# Fitting a nanobody to the loops and strands of an MmcQ/YjbR protein

This site poses a mixed chemical problem. Phenylalanine, methionine and tryptophan side chains lie close to lysines, acidic residues and exposed backbone. A binder has to cover the greasy parts while leaving the polar ones with partners or with access to water.

The target is an MmcQ/YjbR family DNA-binding protein from Actinomycetota: MRARELRALCLEFNAAVEEFPFGPETSVFKVLGKMFALSALDGTPLTVNLKCDPDDAIRLREEHPAIAPGYHMNKRHWNTVTVGELPDRMVRELVEDSYDLVVAGLPRAERLRLDRG

The starting binder is a 117-residue nanobody: EVQLVESGGGLVQTGGSLRLSCTASGSLADFYLMGWYRQVPGTQYELVAGIDSGGSAKYEDSVKGRFTISRDNAKNTLYLQMNSLKPEDTGMYYCAGLNMVLASMSWGQGTQVTVSS

The predicted pose of the binder on its target:
């Protein structure tokens, strides 16, 4: 998966937006004000930081060298994924899981708004 | 909730120096990207300087060579050293960061910098 495909994937989710709070080199993907993915899309190797269930994060890191604790961030809840070292289907699942975790943490009224539109 | 509190603003003459400090109520290590924004009344916020968790800094072109951003995770403090100040540097300066625990941006309340001719 290349940077353009990763960006497009992150923007496929309902109400997903891309922001650049620290300039154009760092993409922050949010749903209703909460981050679910963060990437320097022109970086080499291409990586994405994704939210993950803490138990799943431990298992995934043990099974996949491409999945590491979030670099300089909350490593219980964030992984750094080297995108080119995983099948595209797996990267899609990891991004979706991050989005779903963030949505599950939203206030109920906001979650209901996502379901309706 | 993590709060960011700025200090060190004030009135200074052209050519003078100020050092801004931003202290986090929680752990500064929870922030992946941090920066200083400024606003001249009636204008939009602009990123003046940013720094990642690894210490790599970036600067808005008009402040390069005059301003230095740094972070000290042991002191829970982000700094902006401002040298060779110009009247154009006058504005409200805000500390901000991407908090990876909260999955959101945190902002300070701002500190005024006024540079007289």
């Amino acid at each position: 998966m290349r940077a353009r495909e990763l960006r497009a994937l992150c923007l496929e989710f309902n109400a997903a937006v891309e922001e650049f709070p620290f300039g154009p080199e760092t993409s922050v993907f949010k749903v209703l004000g909460k981050m679910f993915a963060l990437s320097a899309l022109d970086g080499t190797p291409l990586t994405v930081n994704l939210k993950c269930d803490p138990d799943d994060a431990i298992r995934l890191r043990e099974e996949h060298p491409a999945i590491a604790p979030g670099y300089h961030m909350n490593k219980r809840h964030w992984n750094t994924v080297t995108v080119g070292e995983l099948p595209d289907r797996m990267v899609r699942e990891l991004v979706e899981d991050s989005y779903d975790l963030v949505v599950a943490g939203l206030p109920r009224a906001e979650r209901l708004r996502l379901d309706r539109g | 909730e993590v709060q960011l509190v700025e200090s060190g603003g004030g009135l200074v003459q052209t050519g003078g120096s100020l050092r801004l400090s931003c202290t986090a109520s929680g752990s500064l290590a929870d922030f992946y990207l941090m920066g200083w924004y400024r606003q001249v009344p009636g204008t939009q916020y602009e990123l003046v300087a940013g720094i990642d968790s690894g210490g790599s800094a970036k600067y808005e072109d008009s402040v390069k060579g005059r301003f230095t951003i740094s972070r000290d995770n042991a002191k829970n403090t982000l700094y902006l050293q401002m040298n060779s100040l110009k009247p154009e540097d006058t504005g409200m300066y805000y500390c901000a960061g991407l908090n990876m625990v909260l999955a959101s941006m945190s902002w300070g309340q701002g500190t005024q910098v006024t540079v007289s001719s």

Residues are numbered sequentially along each chain, not by an antibody scheme. All structures and changes in binding here are computed, and none has been measured. Each design mutates the parent, meaning the best binder so far.

## CDR1 and CDR3 around the target's F22

What happens with L33→I and A96→P? In CDR1, L33 rests against target F22 and T26, while A96 in CDR3 only grazes F22. The design is inferior by the score, and its position on the target is uncertain. Isoleucine branches closer to the backbone and proline removes a backbone hydrogen-bond donor, so either might disturb the surface facing F22.

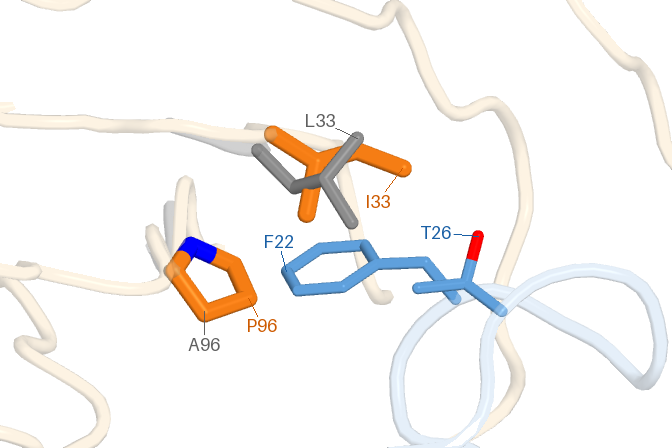
L33→I and A96→P beside target F22 and T26, with old side chains gray, new ones orange and target residues blue. Here and below, any dashes link polar atoms that lie close in one sampled model; the description keeps to bonds found in a majority of the models.

How does the binder take Y32→W, A96→W, M100→S and V101→L? Y32 touches target L38 and M73, A96 is near F22, and V101 meets N74. M100 lies against M35, M73 and W78, with a backbone hydrogen bond to W78. Predicted binding is much weaker, and no reliable pose emerges. Serine gives up methionine's greasy reach and tryptophan may crowd position 96, though neither effect is isolated.

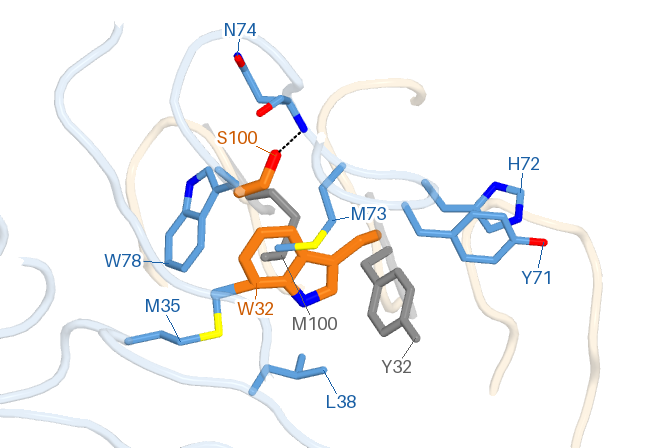
Y32→W and M100→S with target M35, L38, M73 and W78.

What about L33→P with M105→L? L33 covers target F22 and T26, and M105 in CDR3 covers P21 and F22. The modelled interaction gets far weaker, with no dependable placement of the binder. Leucine keeps position 105 hydrophobic, so the likelier suspect is proline, which restricts the CDR1 backbone.

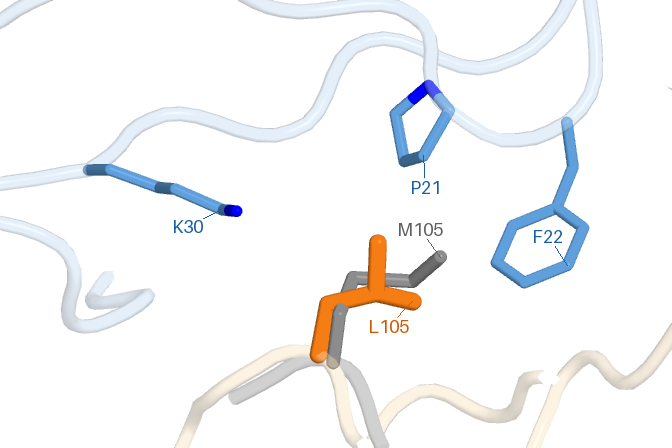
M105→L near target P21, F22 and K30.

## The polar edges at the target's E25 and K34

What do K58→H and S104→D do? K58 in CDR2 forms a salt bridge with target E25 and a hydrogen bond to the backbone of F22. S104 in CDR3 just brushes G33, K34 and M35. This design is expected to be a stronger binder, and it becomes the parent. H58 lies along target G23, P24 and E25, hydrogen-bonding to E25, while D104 makes a salt bridge with K34 and A96 settles against F22. The ring's fit and the new charge pair may both contribute.

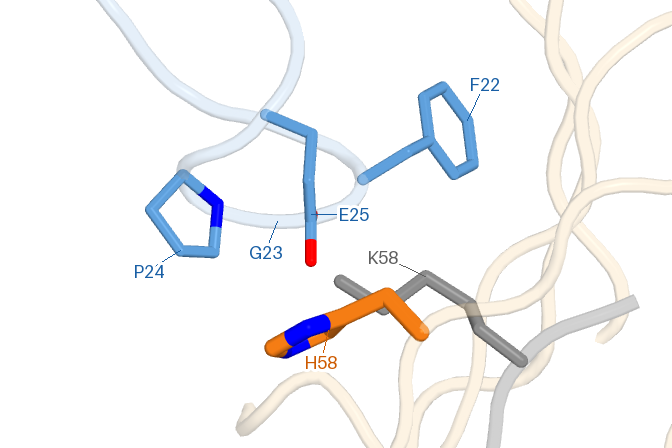
K58→H beside target F22, G23, P24 and E25.

Next, what comes of G50→K, H58→Y, L98→I and D104→H? G50 sits at the fringe of target F22, H58 follows the G23–E25 loop, L98 touches M35, and D104 pairs with K34. The set is predicted to destabilize the complex severely, and the binding geometry is unresolved. Putting a long, charged lysine near F22 could be costly, as could removing the acid at 104.

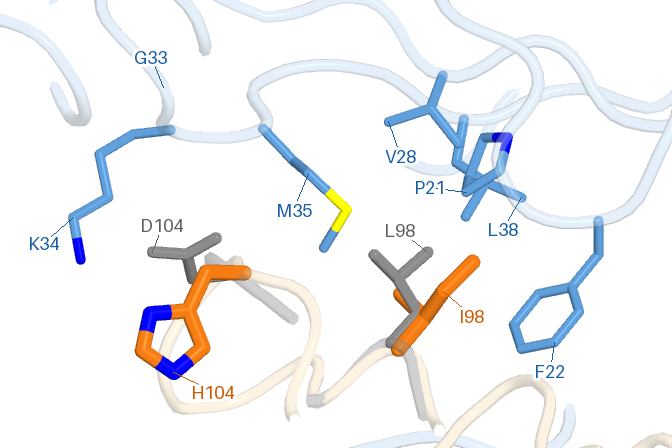
L98→I and D104→H with target F22, K34 and M35.

And L33→F, S53→R, D104→N and M105→L together? L33 and M105 flank target F22, S53 in CDR2 touches H72, and D104 holds its salt bridge to K34. The design is far inferior by the score and has no trustworthy pose. Asparagine keeps aspartate's shape without its charge, and the larger residues at 33 and 53 may not fit, but these explanations cannot be separated.

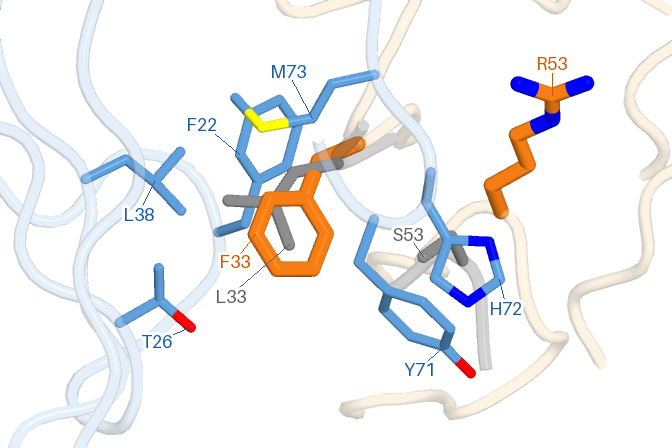
L33→F and S53→R with target F22, T26 and H72.

## Binder position 33 and the target's K34–M35 strand

How does L33→F fare alongside A29→N? L33 meets target F22 and T26, whereas A29 only skims H72 and M73. Predicted binding is much weaker. F33 retains F22 but loses T26, and N29 finds no steady partner. Elsewhere, H58 leaves target P24, A96 leaves F22 and M100 leaves L38, although D104 gains a salt bridge with K30. Such scattered changes suggest that the whole binder shifts.

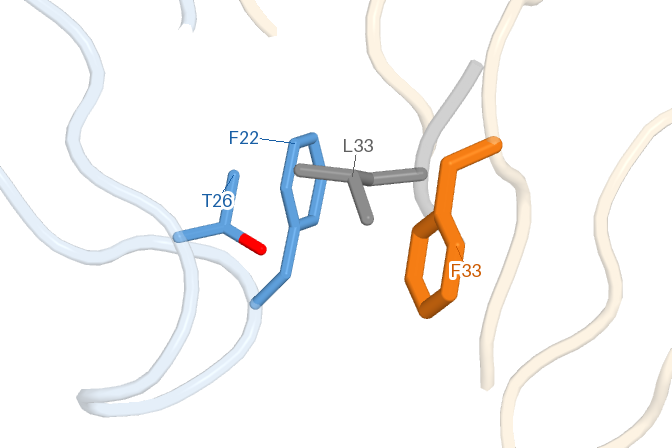
L33→F beside target F22 and T26.

What if the mutations are L33→V and L102→D? L33 lies on target F22 and T26, and L102 in CDR3 hydrogen-bonds through its backbone to K34. The modelled interaction gets weaker. V33 keeps both neighbors, but D102 loses the hydrogen bond and hardly reaches K34. An acid near a lysine does not guarantee a salt bridge, and this one may unsettle the loop instead.

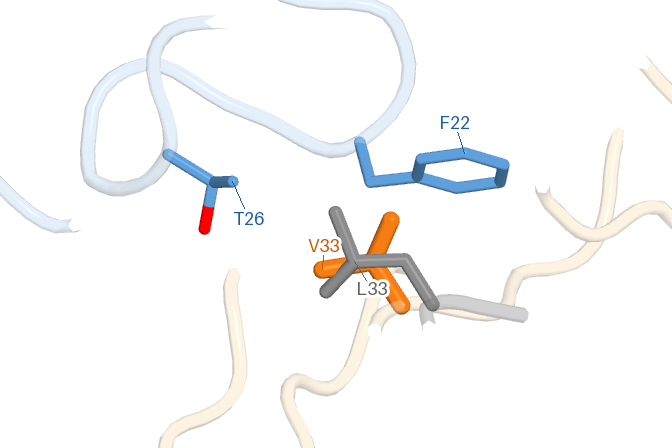
L33→V beside target F22 and T26.

Do H58→K and A103→S change anything? H58 rests along target G23–E25, and A103 touches M35 and shares a backbone-to-backbone hydrogen bond with it. Predicted binding is about the same, so the parent stays. K58 regains the E25 salt bridge, while S103 keeps the backbone bond, touches K34 and hydrogen-bonds to target K51. However, A96 loses F22 and M100 loses M35, so polar gains may be offset by looser hydrophobic contact.

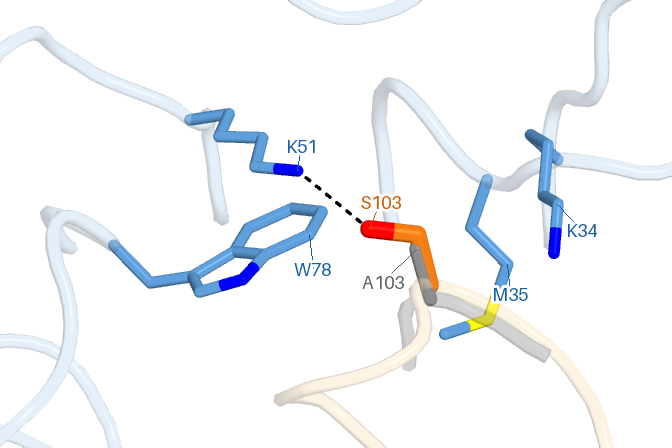
A103→S with target K34, M35, K51 and W78.

What is the effect of L33→M with A103→F? L33 contacts target F22 and T26, and the small A103 sits on M35, bonded to its backbone. This is expected to be a weaker binder. M33 keeps the same partners, and F103 preserves the backbone bond but trades its close fit on M35 for K51 and W78. The ring may be awkwardly large here, though the contacts do not clearly explain the result.

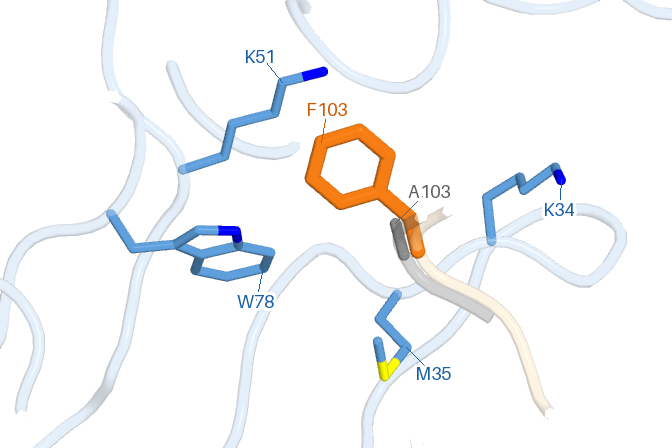
A103→F with target K34, M35, K51 and W78.

How about Y32→Q, L33→K, A96→V and A103→E? Y32 covers target L38 and M73, L33 and A96 meet F22, and A103 lies against M35. The mutations are predicted to destabilize the complex greatly, leaving no convincing pose. Glutamine, lysine and glutamate all bring polar groups to hydrophobic neighbors, which probably means shedding water for little return.

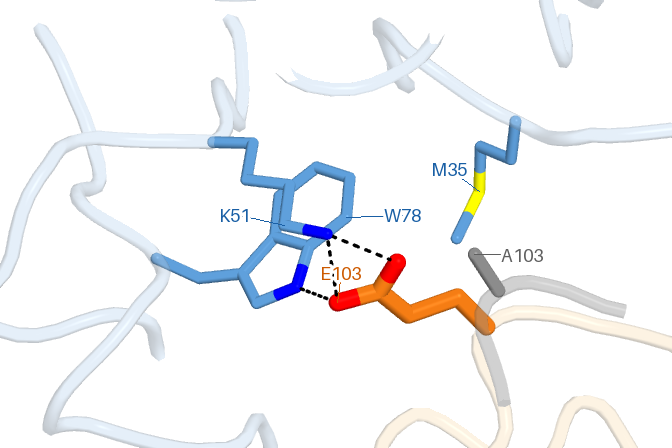
A103→E near target M35, K51 and W78.

What follows from H58→K and L102→R? H58 contacts target G23, P24 and E25, and the backbone of L102 bonds to K34. The design is inferior by the score. K58 recovers its bonds to E25 and the F22 backbone. R102 keeps its backbone bond but brings a positive charge close to K34. New contacts with target H72 and K30 appear, while A96 loses F22 and M100 loses L38. Since H58→K was tolerated alongside S103, repulsion at 102 is the more plausible cause.

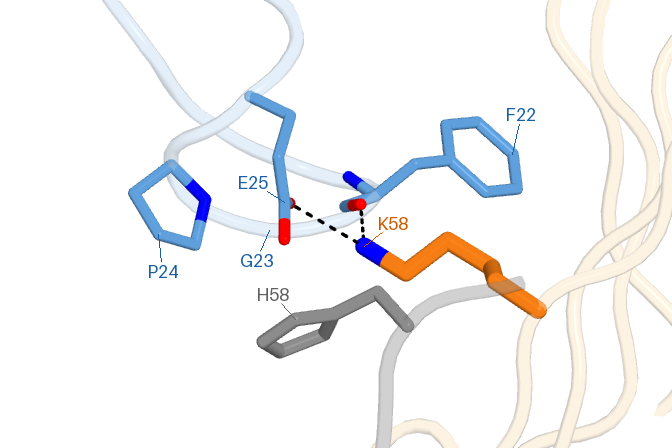
H58→K beside target F22, G23, P24 and E25.

Where do L33→F, G50→P, L98→I and L102→I lead? L33 touches target F22 and T26, G50 is just within reach of F22, L98 meets M35, and L102 bonds to K34. Predicted binding is weaker. F33 and I102 keep those contacts, P50 presses on F22, I98 spreads over P21, F22, M35 and L38, and D104 reaches K30. But H58 slips off G23 and P24, and A96 off F22. Extra bulk around F22 may displace existing contacts rather than add to them.

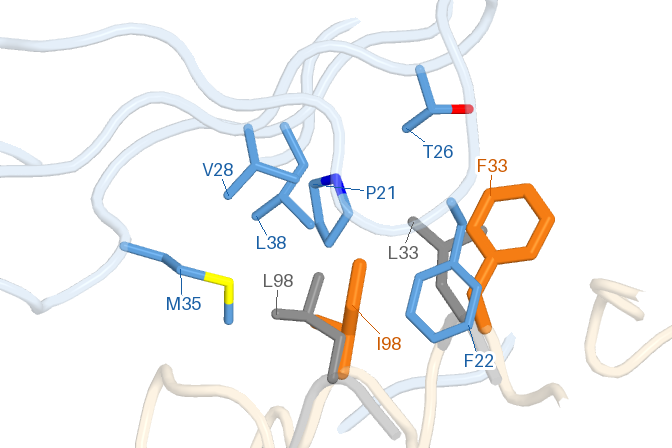
L98→I and L33→F with target F22, T26, M35 and L38.

## The target's H72 loop and the surrounding surface

What results from F31→A, L33→M, S56→R and N99→D? F31 lightly touches target H72, and N99 lightly touches M35. L33 sits on F22 and T26, while S56 in CDR2 has no steady contact. The modelled interaction gets stronger, and this design is the new parent.

R56 lies against target E25 and forms a salt bridge with D42. M33 keeps leucine's partners, and A31 and D99 remain peripheral. The backbones of binder D30 and Y32 now hydrogen-bond to target H72, although D104 loses its bridge to K34. Arginine suits this acidic patch, and removing the ring at 31 may let CDR1 settle closer, but no single mutation can be credited.

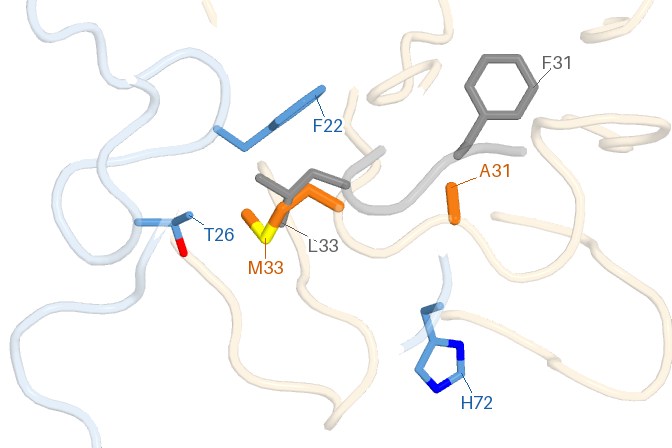
L33→M and F31→A with target F22, T26 and H72.

How does this parent respond to Y32→W and M105→L? Y32 touches target L38, H72 and M73 and pairs with the H72 backbone, while M105 covers P21 and F22. The design is superior by the score, and both mutations are carried forward. W32 keeps tyrosine's contacts and extends to T26, S39 and Y71. L105 retains P21 and F22, and L98 gains L38. The broader indole ring probably fills this region more completely, though its share is not isolated. Both mutations appeared earlier in poorly ranked designs, a reminder that a group's result says little about each member.

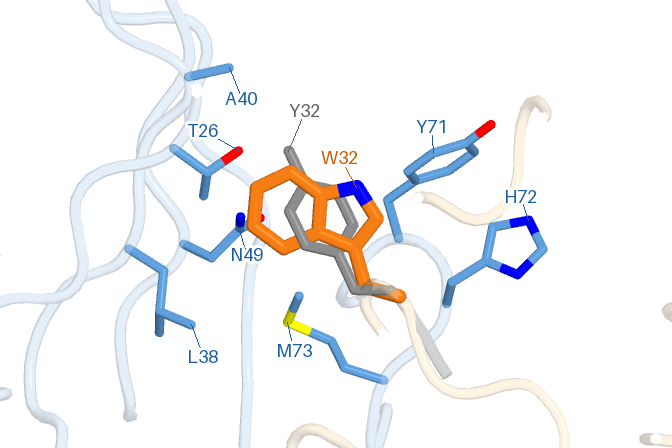
Y32→W with target T26, L38, Y71, H72 and M73.

What happens when H58→K is paired with L105→I? H58 lies on target G23 and P24, and L105 on P21 and F22. This is expected to be a much weaker binder. K58 bridges to E25 and I105 keeps its partners, but binder D52 ends up near the like-charged E25. Binder D30 and W32 lose their backbone bonds to H72, and W32 trades T26 for N49, while S53 hydrogen-bonds to T26. Isoleucine's different branching may shift the binder, or lysine may fit less well now that R56 also approaches E25.

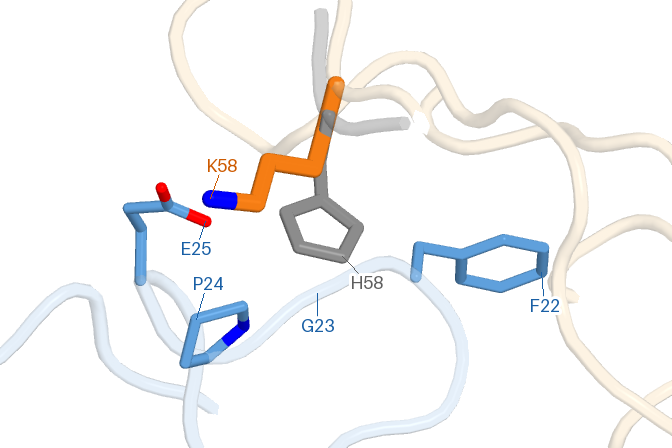
H58→K near target F22, G23, P24 and E25.

What do W32→H, S53→T, L98→I and M100→L bring? W32 spans the surface from target T26 and L38 to the H72 loop, and S53 touches H72. L98 meets F22, M35 and L38, while M100 reaches M35, L38, M73 and W78. Predicted binding is weaker. H32 holds only Y71, and both T53 and binder D30 lose H72. I98 keeps its neighbors, but L100 touches just N74 and W78, still with the backbone bond. The smaller ring and shorter side chain probably leave hydrophobic surface uncovered.

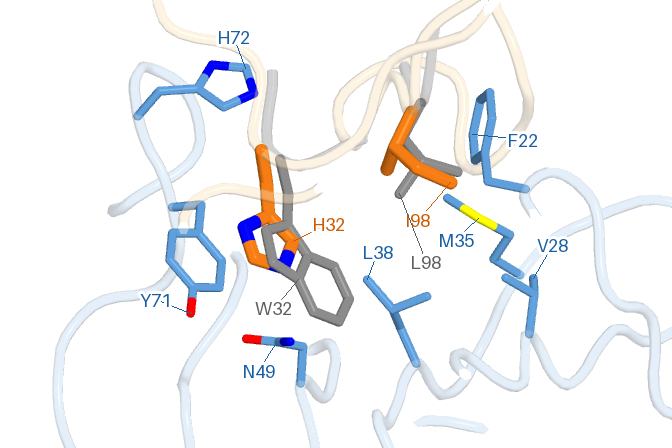
W32→H and L98→I with target F22, M35, L38, Y71 and H72.

What about D99→L with D104→H? D99 makes only glancing contact with target M35, and in this parent D104 forms a salt bridge with K30. The pair is predicted to destabilize the complex severely, with no credible pose. Losing the acid beside the target's lysines is a likely cause, and every design that replaces D104 ranks far lower. Each also changes something else, however, and here L99 could reshape CDR3.

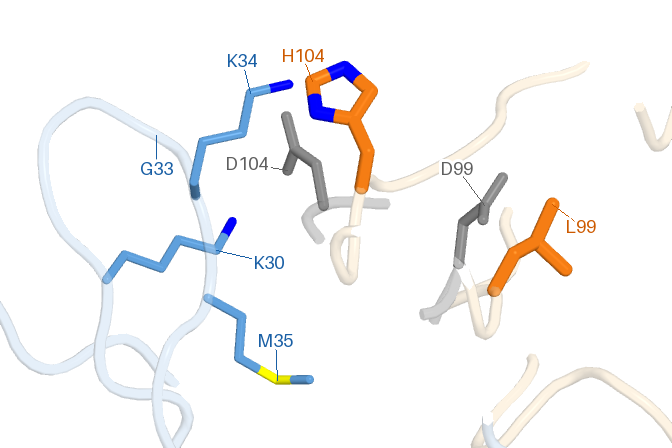
D104→H and D99→L with target K30, G33, K34 and M35.

## What this target wants

The best design overall carries F31→A, Y32→W, L33→M, S56→R, K58→H, N99→D, S104→D and M105→L. It is far superior to the starting nanobody by the score, and its interface is modelled with confidence.

Its sequence is: EVQLVESGGGLVQTGGSLRLSCTASGSLADAWMMGWYRQVPGTQYELVAGIDSGGRAHYEDSVKGRFTISRDNAKNTLYLQMNSLKPEDTGMYYCAGLDMVLADLSWGQGTQVTVSS

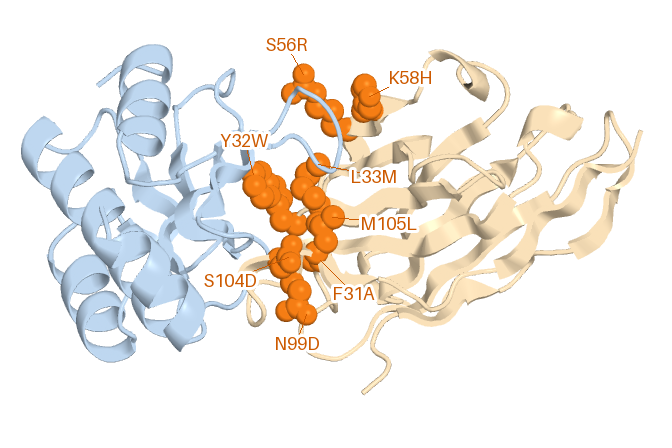
The final complex, with the target pale blue, the binder pale orange and side chains that differ from the start as orange spheres.

The predictions favor a hydrophobic center. Target F22 is surrounded by binder M33, L47, A96, L98 and L105, small or medium nonpolar side chains. A broad aromatic at 32 and a long, flexible methionine at 100 cover the surface from target L38 to M73 and W78. Backbone hydrogen bonds run from binder 30 and 32 to target H72, from 100 to W78, from 102 to K34 and from 103 to M35, while framework Y37 bonds to the backbone of P21.

At the edges, the predictions favor complementary charges: arginine at 56 by target E25 and D42, and aspartate at 104 by K30 and K34. Histidine at 58 fits the G23–P24 loop, and alanine or serine fits at 103.

The changes to avoid, judged from designs with several mutations, are proline or charge in the surface facing F22, extra bulk at 50, 96 or 103, smaller residues at 32 or 100, either charge at 102, and loss of the acid at 104.